# Mutations at the interface of a nanobody designed against RecX

Target, regulatory protein RecX from Serratia proteamaculans: MNDLLSRAMRLLSQRDHSEAELRRKLAAQPFMAKARFGTKTPSSSAPLPEEPVDPAVIEQVIAYCYQHNWLDDQRFARSYIGSRSRKGYGAQRIRSELMQKGVDKELTQAALADCEIDWCEQAKQVAQRKFGDQLPTDWKEKAKVQRYLLYRGFFQEEIQSIYRDFAQ

Starting nanobody (VHH): QLQLVESGGGLVQAGGSLRLSCTASGSYKRAGWFRQGPGKEREFVAYIYASNGDTYYADSVKGRFTISRDNAKNTLYLQMNSLKSEDTAVYYCAAIGLSSGRRMVWGKGTRVTVSS

Backbone model:
Amino acid sequence: MNDLLSRAMRLLSQRDHSEAELRRKLAAQPFMAKARFGTKTPSSSAPLPEEPVDPAVIEQVIAYCYQHNWLDDQRFARSYIGSRSRKGYGAQRIRSELMQKGVDKELTQAALADCEIDWCEQAKQVAQRKFGDQLPTDWKEKAKVQRYLLYRGFFQEEIQSIYRDFAQ
Amino acid sequence: QLQLVESGGGLVQAGGSLRLSCTASGSYKRAGWFRQGPGKEREFVAYIYASNGDTYYADSVKGRFTISRDNAKNTLYLQMNSLKSEDTAVYYCAAIGLSSGRRMVWGKGTRVTVSS
Repeated sequence: MNDLLSRAMRLLSQRDHSEAELRRKLAAQPFMAKARFGTKTPSSSAPLPEEPVDPAVIEQVIAYCYQHNWLDDQRFARSYIGSRSRKGYGAQRIRSELMQKGVDKELTQAALADCEIDWCEQAKQVAQRKFGDQLPTDWKEKAKVQRYLLYRGFFQEEIQSIYRDFAQ
Repeated sequence: QLQLVESGGGLVQAGGSLRLSCTASGSYKRAGWFRQGPGKEREFVAYIYASNGDTYYADSVKGRFTISRDNAKNTLYLQMNSLKSEDTAVYYCAAIGLSSGRRMVWGKGTRVTVSS
């Protein structure tokens, strides 16, 4: 109990986590314990932890974190959206990442709907940072821009919007 | 908004039994009980998951307490048997909601006093 709680507190002091992300890290505690010697070259992955964390202890730690408001998936989602958008990612990718981190579909959708990010403007700024302030007009270069922005997780409508200032 | 209302607290002699109830106004992912004894921090007692009925208990209550639910009434129960003086506490129902942020929602609490 106390060791696992101390680990949860250390993780949460570094940054916010979703409940699912914290659960995964607490269940994987044996790797962190073995890493105290540094990574052994020959057995870094071979001897999986034999000492599984008791699920009941994980539930108690999670409950303690909620009691103190150290876990809040809505708060996590809002912070995550802000951080990832500043790194140039679009809403489609951020939605996928939040769901992978265990934030449920309804909360993810609400957090994205509630954010004050202009995704069309974000797509333009991300394209300009990668390809220059003057976006290309020829077919081949526009295709590169589109592929890059799709990879960053922008929707097609947002990508098309970056060219409105160039349309006749 | 999810609301929780506890009932069933009272005075009981050591070795006795008591059943707490908690009625929820909406759906939740999981719900359970915490308690706060005199001069102590609030501590986990038991959880039940709405989806599959899985239950989890604090070591101090295993074998003596049973959490269950009645889906038709949207009501959570804590059956407390073989009560000890150290079980004296205010018991709080708590739940994690499905939709609005996974924030823990708390009831007002019901007092249980175990006399020796």

The site is largely helical, with a nonpolar patch at target Ala63 and Tyr66 bordered by charged residues, including target Glu19, Arg23, Glu59, Asp72, Asp73 and Asp104. Numbering is sequential along each chain, not by an antibody scheme, and residues belong to the nanobody unless assigned to the target. Every structure and binding effect described here is computed, not measured.

## CDR3 and the CDR2 strand

Following Ile96Phe + Arg102Tyr, predicted binding to the target is enhanced. Phe96 lies against target Tyr66, as isoleucine does. Position 102 trades salt bridges with target Asp73 and Asp104 for a hydrogen bond to target Asp104 and packing against target Asp104 and Leu107. Tyrosine may suit this partly polar, partly greasy surface, although neither mutation is tested alone. Both are carried forward.

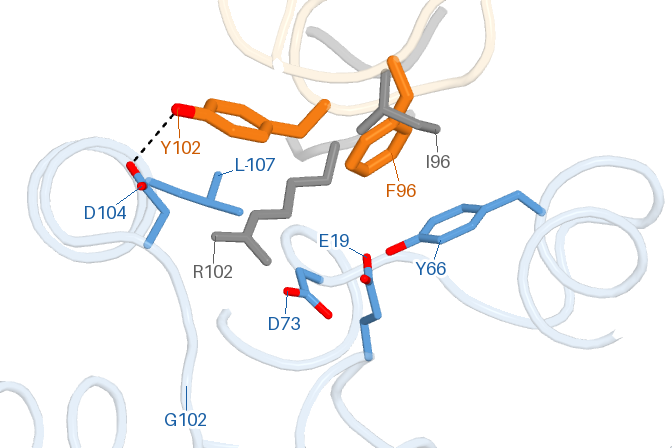
Ile96Phe + Arg102Tyr, with old side chains in gray, new ones in orange, and target residues including Tyr66, Asp73, Asp104 and Leu107 in blue. The close-ups each come from a single predicted structure, whose polar contacts are dashed; a bond that most other predictions lack is treated as absent in the text.

The Tyr49Trp + Met104Leu variant's modelled affinity is lower than that of the best design so far. Tyr49 hydrogen-bonds to target Arg23 and Glu59, whereas tryptophan only rests against the arginine. Leu104 preserves the contact with target Tyr66, so the missing tyrosine hydroxyl is a plausible cause. Neither mutation is kept.

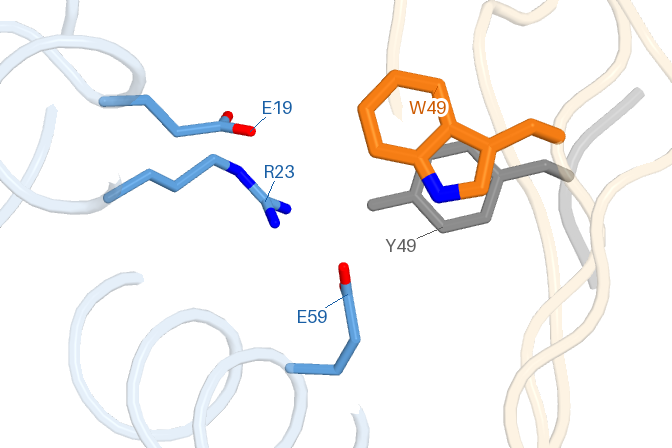
Tyr49Trp beside target Glu19, Arg23 and Glu59.

For the Tyr47Lys + Phe96Ile variant, the interface is predicted to bind far worse, and the pair is dropped. Beforehand, Tyr47 grazes target Glu59 and Ala63 while Phe96 meets target Tyr66; afterwards, the nanobody cannot be placed reliably. Because the starting design accommodates Ile96, suspicion falls on the lysine, which would bring a charge to the nonpolar patch.

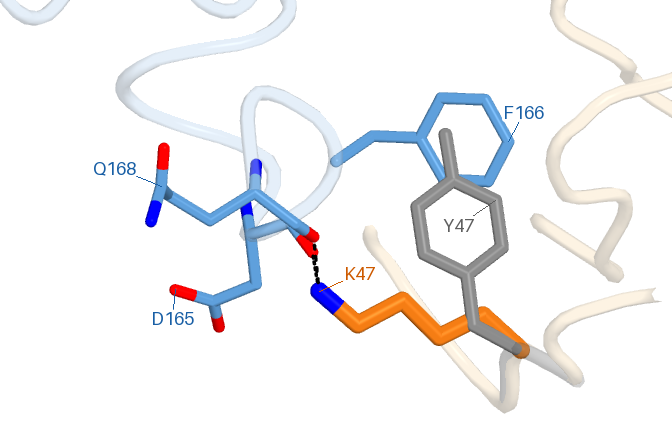
Tyr47Lys, with the old binder laid onto the new pose, near target Asp165, Phe166 and Gln168.

## The charged rim and the base of CDR3

Following Arg30Glu + Arg103Ala, computed binding is greatly reduced. Arg30, in CDR1, forms a salt bridge with target Glu19 despite lying near target Arg23, while Arg103 has no stable partner at this stage. The variant gives no dependable structure, but glutamate at position 30 would presumably repel target Glu19. Both arginines stay.

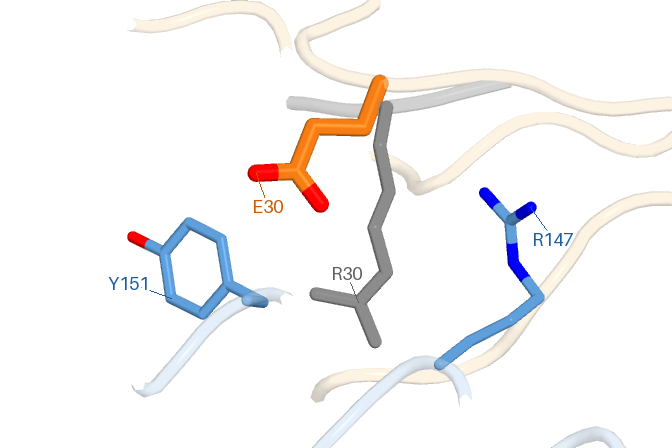
Arg30Glu, with the old binder superimposed on the new pose, near target Arg147 and Tyr151.

The Phe96Ile + Leu98Pro variant's predicted affinity is higher than that of the best design so far. The restored Ile96 still sits against target Tyr66, and neither leucine nor proline at position 98 touches the target consistently. Further along the loop, Arg103 gains packing against target Asp72 and a hydrogen bond to target Gln74, though it also nears target Arg78. Proline may favor a useful CDR3 shape by restricting the backbone, but its share of the gain is not isolated. This becomes the best design so far.

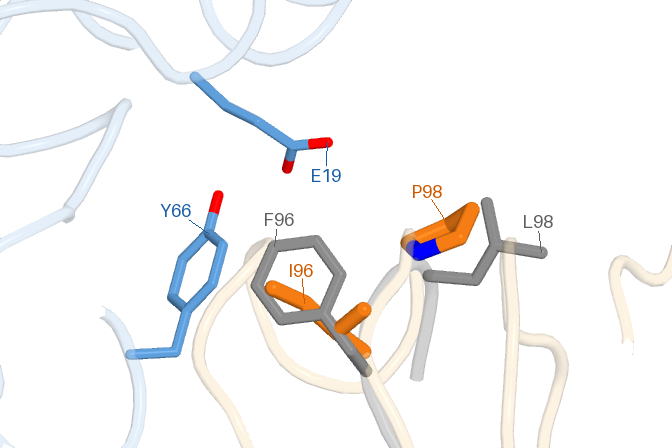
Phe96Ile + Leu98Pro with target Glu19 and Tyr66.

## Loop contacts across the site

For the Tyr49Arg + Met104Trp variant, the modelled interface binds far worse. No credible complex remains to show new contacts. Arginine would replace the hydrogen-bonding Tyr49 with a positive charge next to target Arg23, and tryptophan may be too bulky where Met104 meets target Tyr66. Both are discarded.

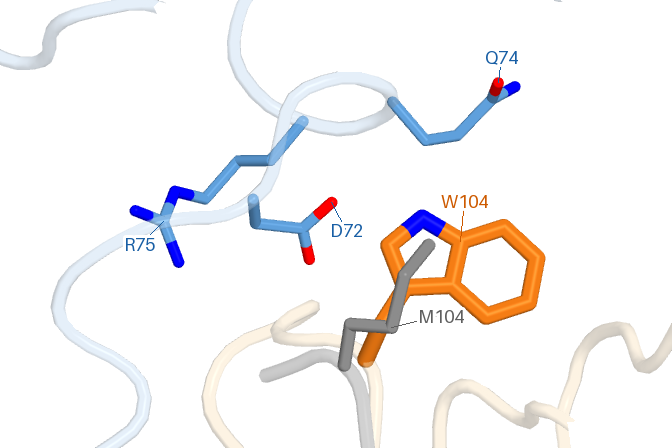
Met104Trp, with the old binder laid onto the new pose, near target Asp72, Gln74 and Arg75.

Following Gly97Asn + Tyr102Arg, predicted binding is sharply reduced, and neither mutation is retained. Gly97 has no lasting target contact, whereas Tyr102 engages target Asp104 and Leu107; the variant's own placement is uncertain. Losing the ring may cost packing, but the starting design docks with Arg102, so the loop may also need the small size or flexibility of Gly97.

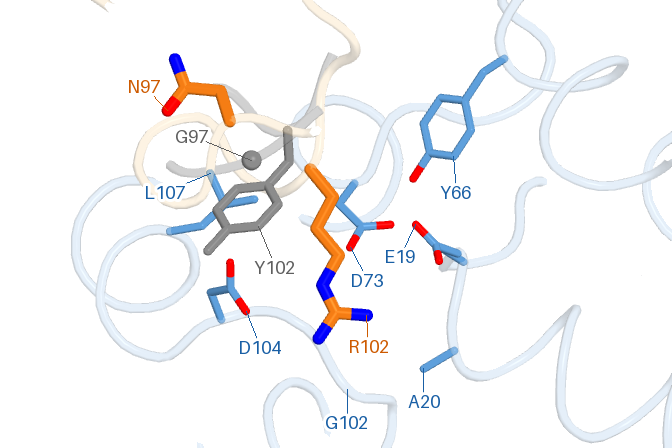
Gly97Asn + Tyr102Arg with target residues including Glu19, Tyr66, Asp73, Asp104 and Leu107.

The Arg30Asn + Arg103His variant's computed affinity is far lower than that of the best design so far. Here both arginines form salt bridges, Arg30 with target Glu19 and Arg103 with target Asp72. Shorter, largely neutral side chains probably cannot replace these, although there is no trustworthy pose to confirm it. The pair is set aside.

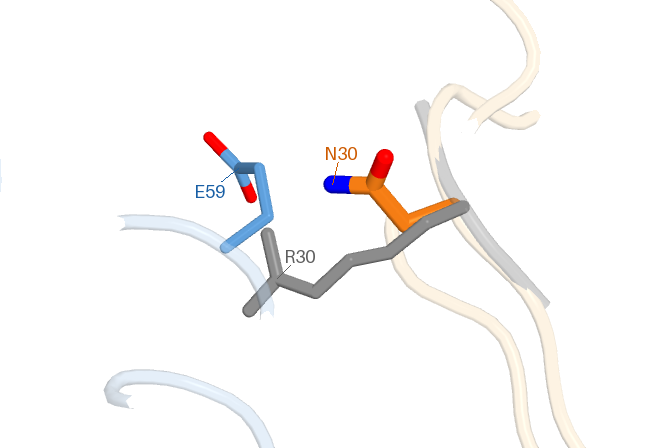
Arg30Asn, with the old binder overlaid on the new pose, near target Glu59.

## The helical face from target Pro55 to Tyr66

For the Tyr47Trp + Gly101Met variant, the interface is predicted to bind slightly better. Tyr47 rests on target Ala63; tryptophan keeps that contact, reaches target Ile62 and hydrogen-bonds to target Glu59. The indole seems suited to this spot, offering both a broad nonpolar face and a hydrogen-bond donor. Gly101 brushes target Leu107, while Met101 finds no regular partner. Tyr102 loses its packing against target Asp104 and Arg103 its hydrogen bond to target Gln74, which may limit the gain. Both mutations are carried forward.

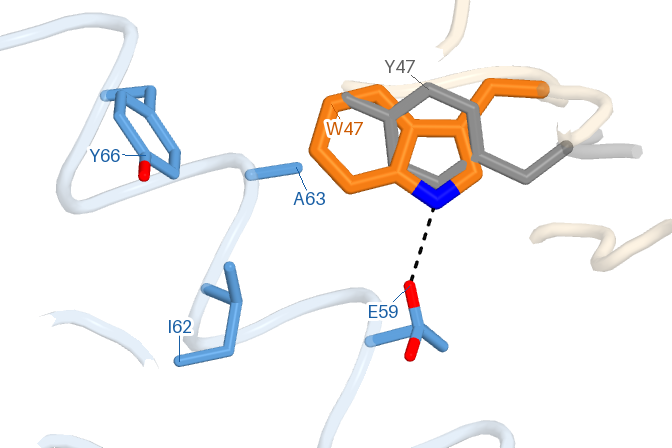
Tyr47Trp against target Glu59, Ile62, Ala63 and Tyr66.

Following Trp47Phe + Tyr56Asn, modelled binding is greatly reduced, and the nanobody has no well-defined position. Phenylalanine cannot donate the hydrogen bond to target Glu59, and asparagine lacks the ring that Tyr56 lays across target Pro55, Ala56 and Glu59. Either loss could matter, and neither mutation is kept.

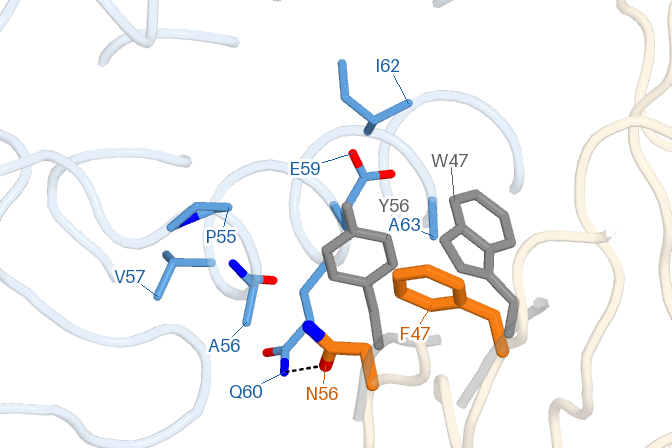
Trp47Phe + Tyr56Asn with target residues including Pro55, Ala56, Glu59, Ile62 and Ala63.

The Trp47Tyr + Tyr102Arg variant's predicted affinity is far lower than that of the best design so far. Tyr47 still touches target Ala63 but loses target Glu59 and Ile62. Arg102 exchanges packing against target Gln74 and Leu107 for salt bridges with target Glu19, Asp73 and Asp104. These charge pairs apparently fail to make up for the combined losses, and both reversions are rejected.

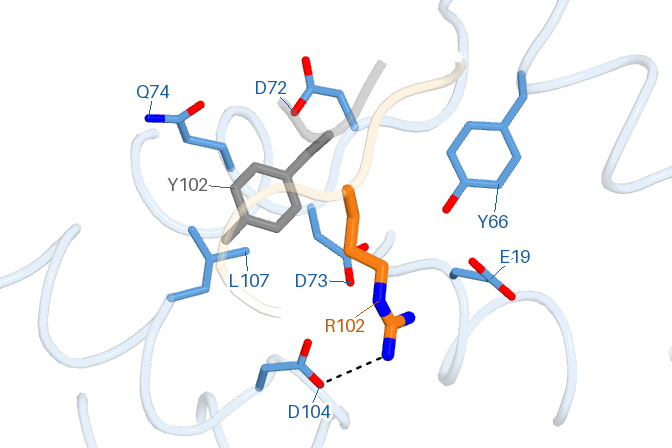
Tyr102Arg among target residues including Glu19, Asp73, Gln74, Asp104 and Leu107.

For the Trp47Tyr + Ile96Ser variant, the computed interface binds far worse, with no reliable arrangement of the chains. Tyrosine probably gives up the indole's extra contacts, but earlier designs tolerate it. The small, polar serine may therefore add a substantial cost by removing the packing of Ile96 against target Tyr66. The best design so far is unchanged.

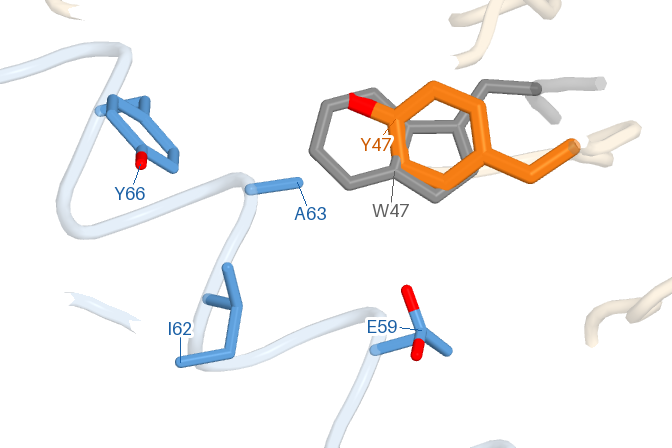
Trp47Tyr beside target Glu59, Ile62, Ala63 and Tyr66.

## CDR1 and the central patch

Following Lys29His + Ile96Tyr, predicted binding is reduced, and the pair is dropped. Either residue at position 29 only skims target Asp104, and Tyr96 contacts target Tyr66 as isoleucine does. Arg103 even regains its hydrogen bond to target Gln74, so the contacts do not explain the decline.

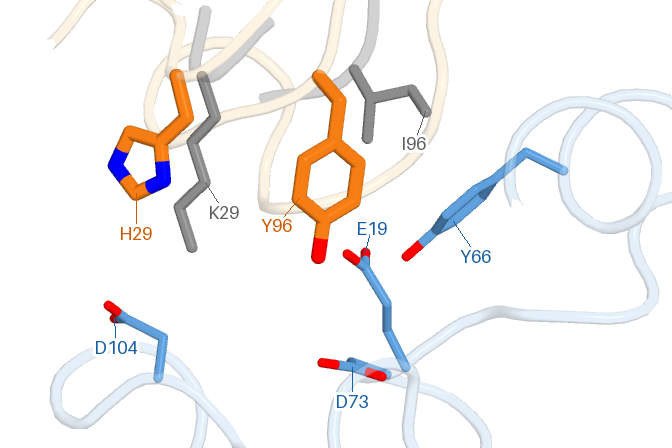
Lys29His + Ile96Tyr with target Glu19, Tyr66, Asp73 and Asp104.

The Arg30His + Trp47Lys variant's modelled affinity is far lower than that of the best design so far. Its contacts cannot be assigned with confidence. Histidine is unlikely to sustain the salt bridge to target Glu19, and lysine lacks the flat surface that covers target Ile62 and Ala63. Neither is adopted.

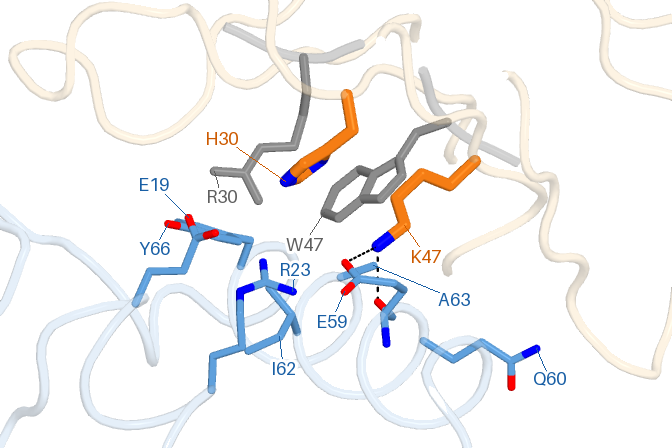
Arg30His + Trp47Lys with target residues including Glu19, Arg23, Glu59, Ile62 and Ala63.

For the Trp47Asn + Tyr56Glu variant, the interface is expected to bind far worse, and no convincing complex emerges. The mutations strip aromatic rings from the helical face, and Glu56 would probably be repelled by target Glu59, against which Tyr56 normally lies. This pair is also discarded.

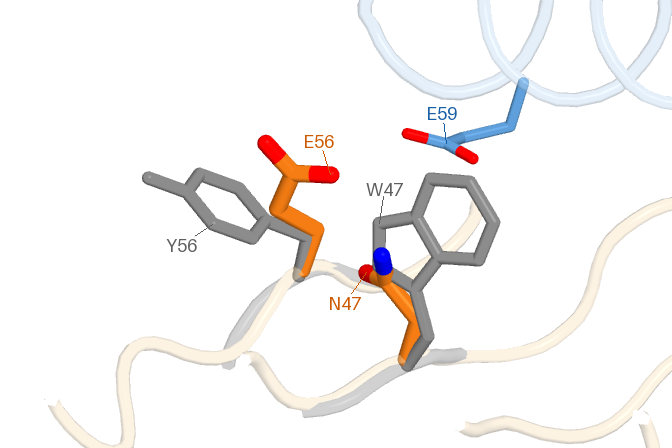
Trp47Asn + Tyr56Glu, with the old binder laid onto the new pose, near target Glu59.

## The whole interface

The best design overall carries Tyr47Trp + Leu98Pro + Gly101Met + Arg102Tyr. Its predicted binding is far better than that of the starting nanobody, and its interface is modelled with moderate confidence.

Final nanobody: QLQLVESGGGLVQAGGSLRLSCTASGSYKRAGWFRQGPGKEREFVAWIYASNGDTYYADSVKGRFTISRDNAKNTLYLQMNSLKSEDTAVYYCAAIGPSSMYRMVWGKGTRVTVSS

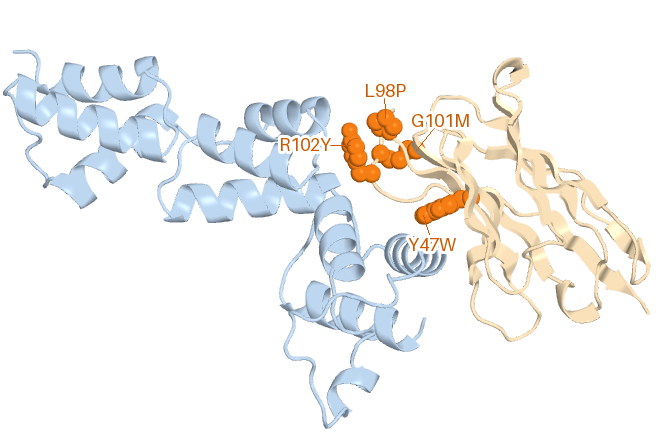
The final complex, with the target in pale blue, the binder in pale orange and side chains that differ from the start as orange spheres.

Because the mutations come in pairs, preferences at single positions remain inferences. The predictions favor aromatic side chains along the helical face: Trp47 over target Ile62 and Ala63, Tyr49 hydrogen-bonded to target Arg23 and Glu59, and Tyr56 across target Pro55 and Ala56. Phe34, Phe44 and Trp106 extend this surface but are untested. Against target Tyr66, the favored residues are the aliphatic Ile96 and Met104, with Gly97 and Pro98 possibly shaping the loop.

At the rim, the predictions favor Arg30 and Arg103 opposite target Glu19 and Asp72, but tyrosine over arginine at position 102, beside target Leu107. They disfavor designs that remove these salt bridges, put charged or small polar residues at positions 47, 49, 56 or 96, or gain charge pairs at the expense of packing.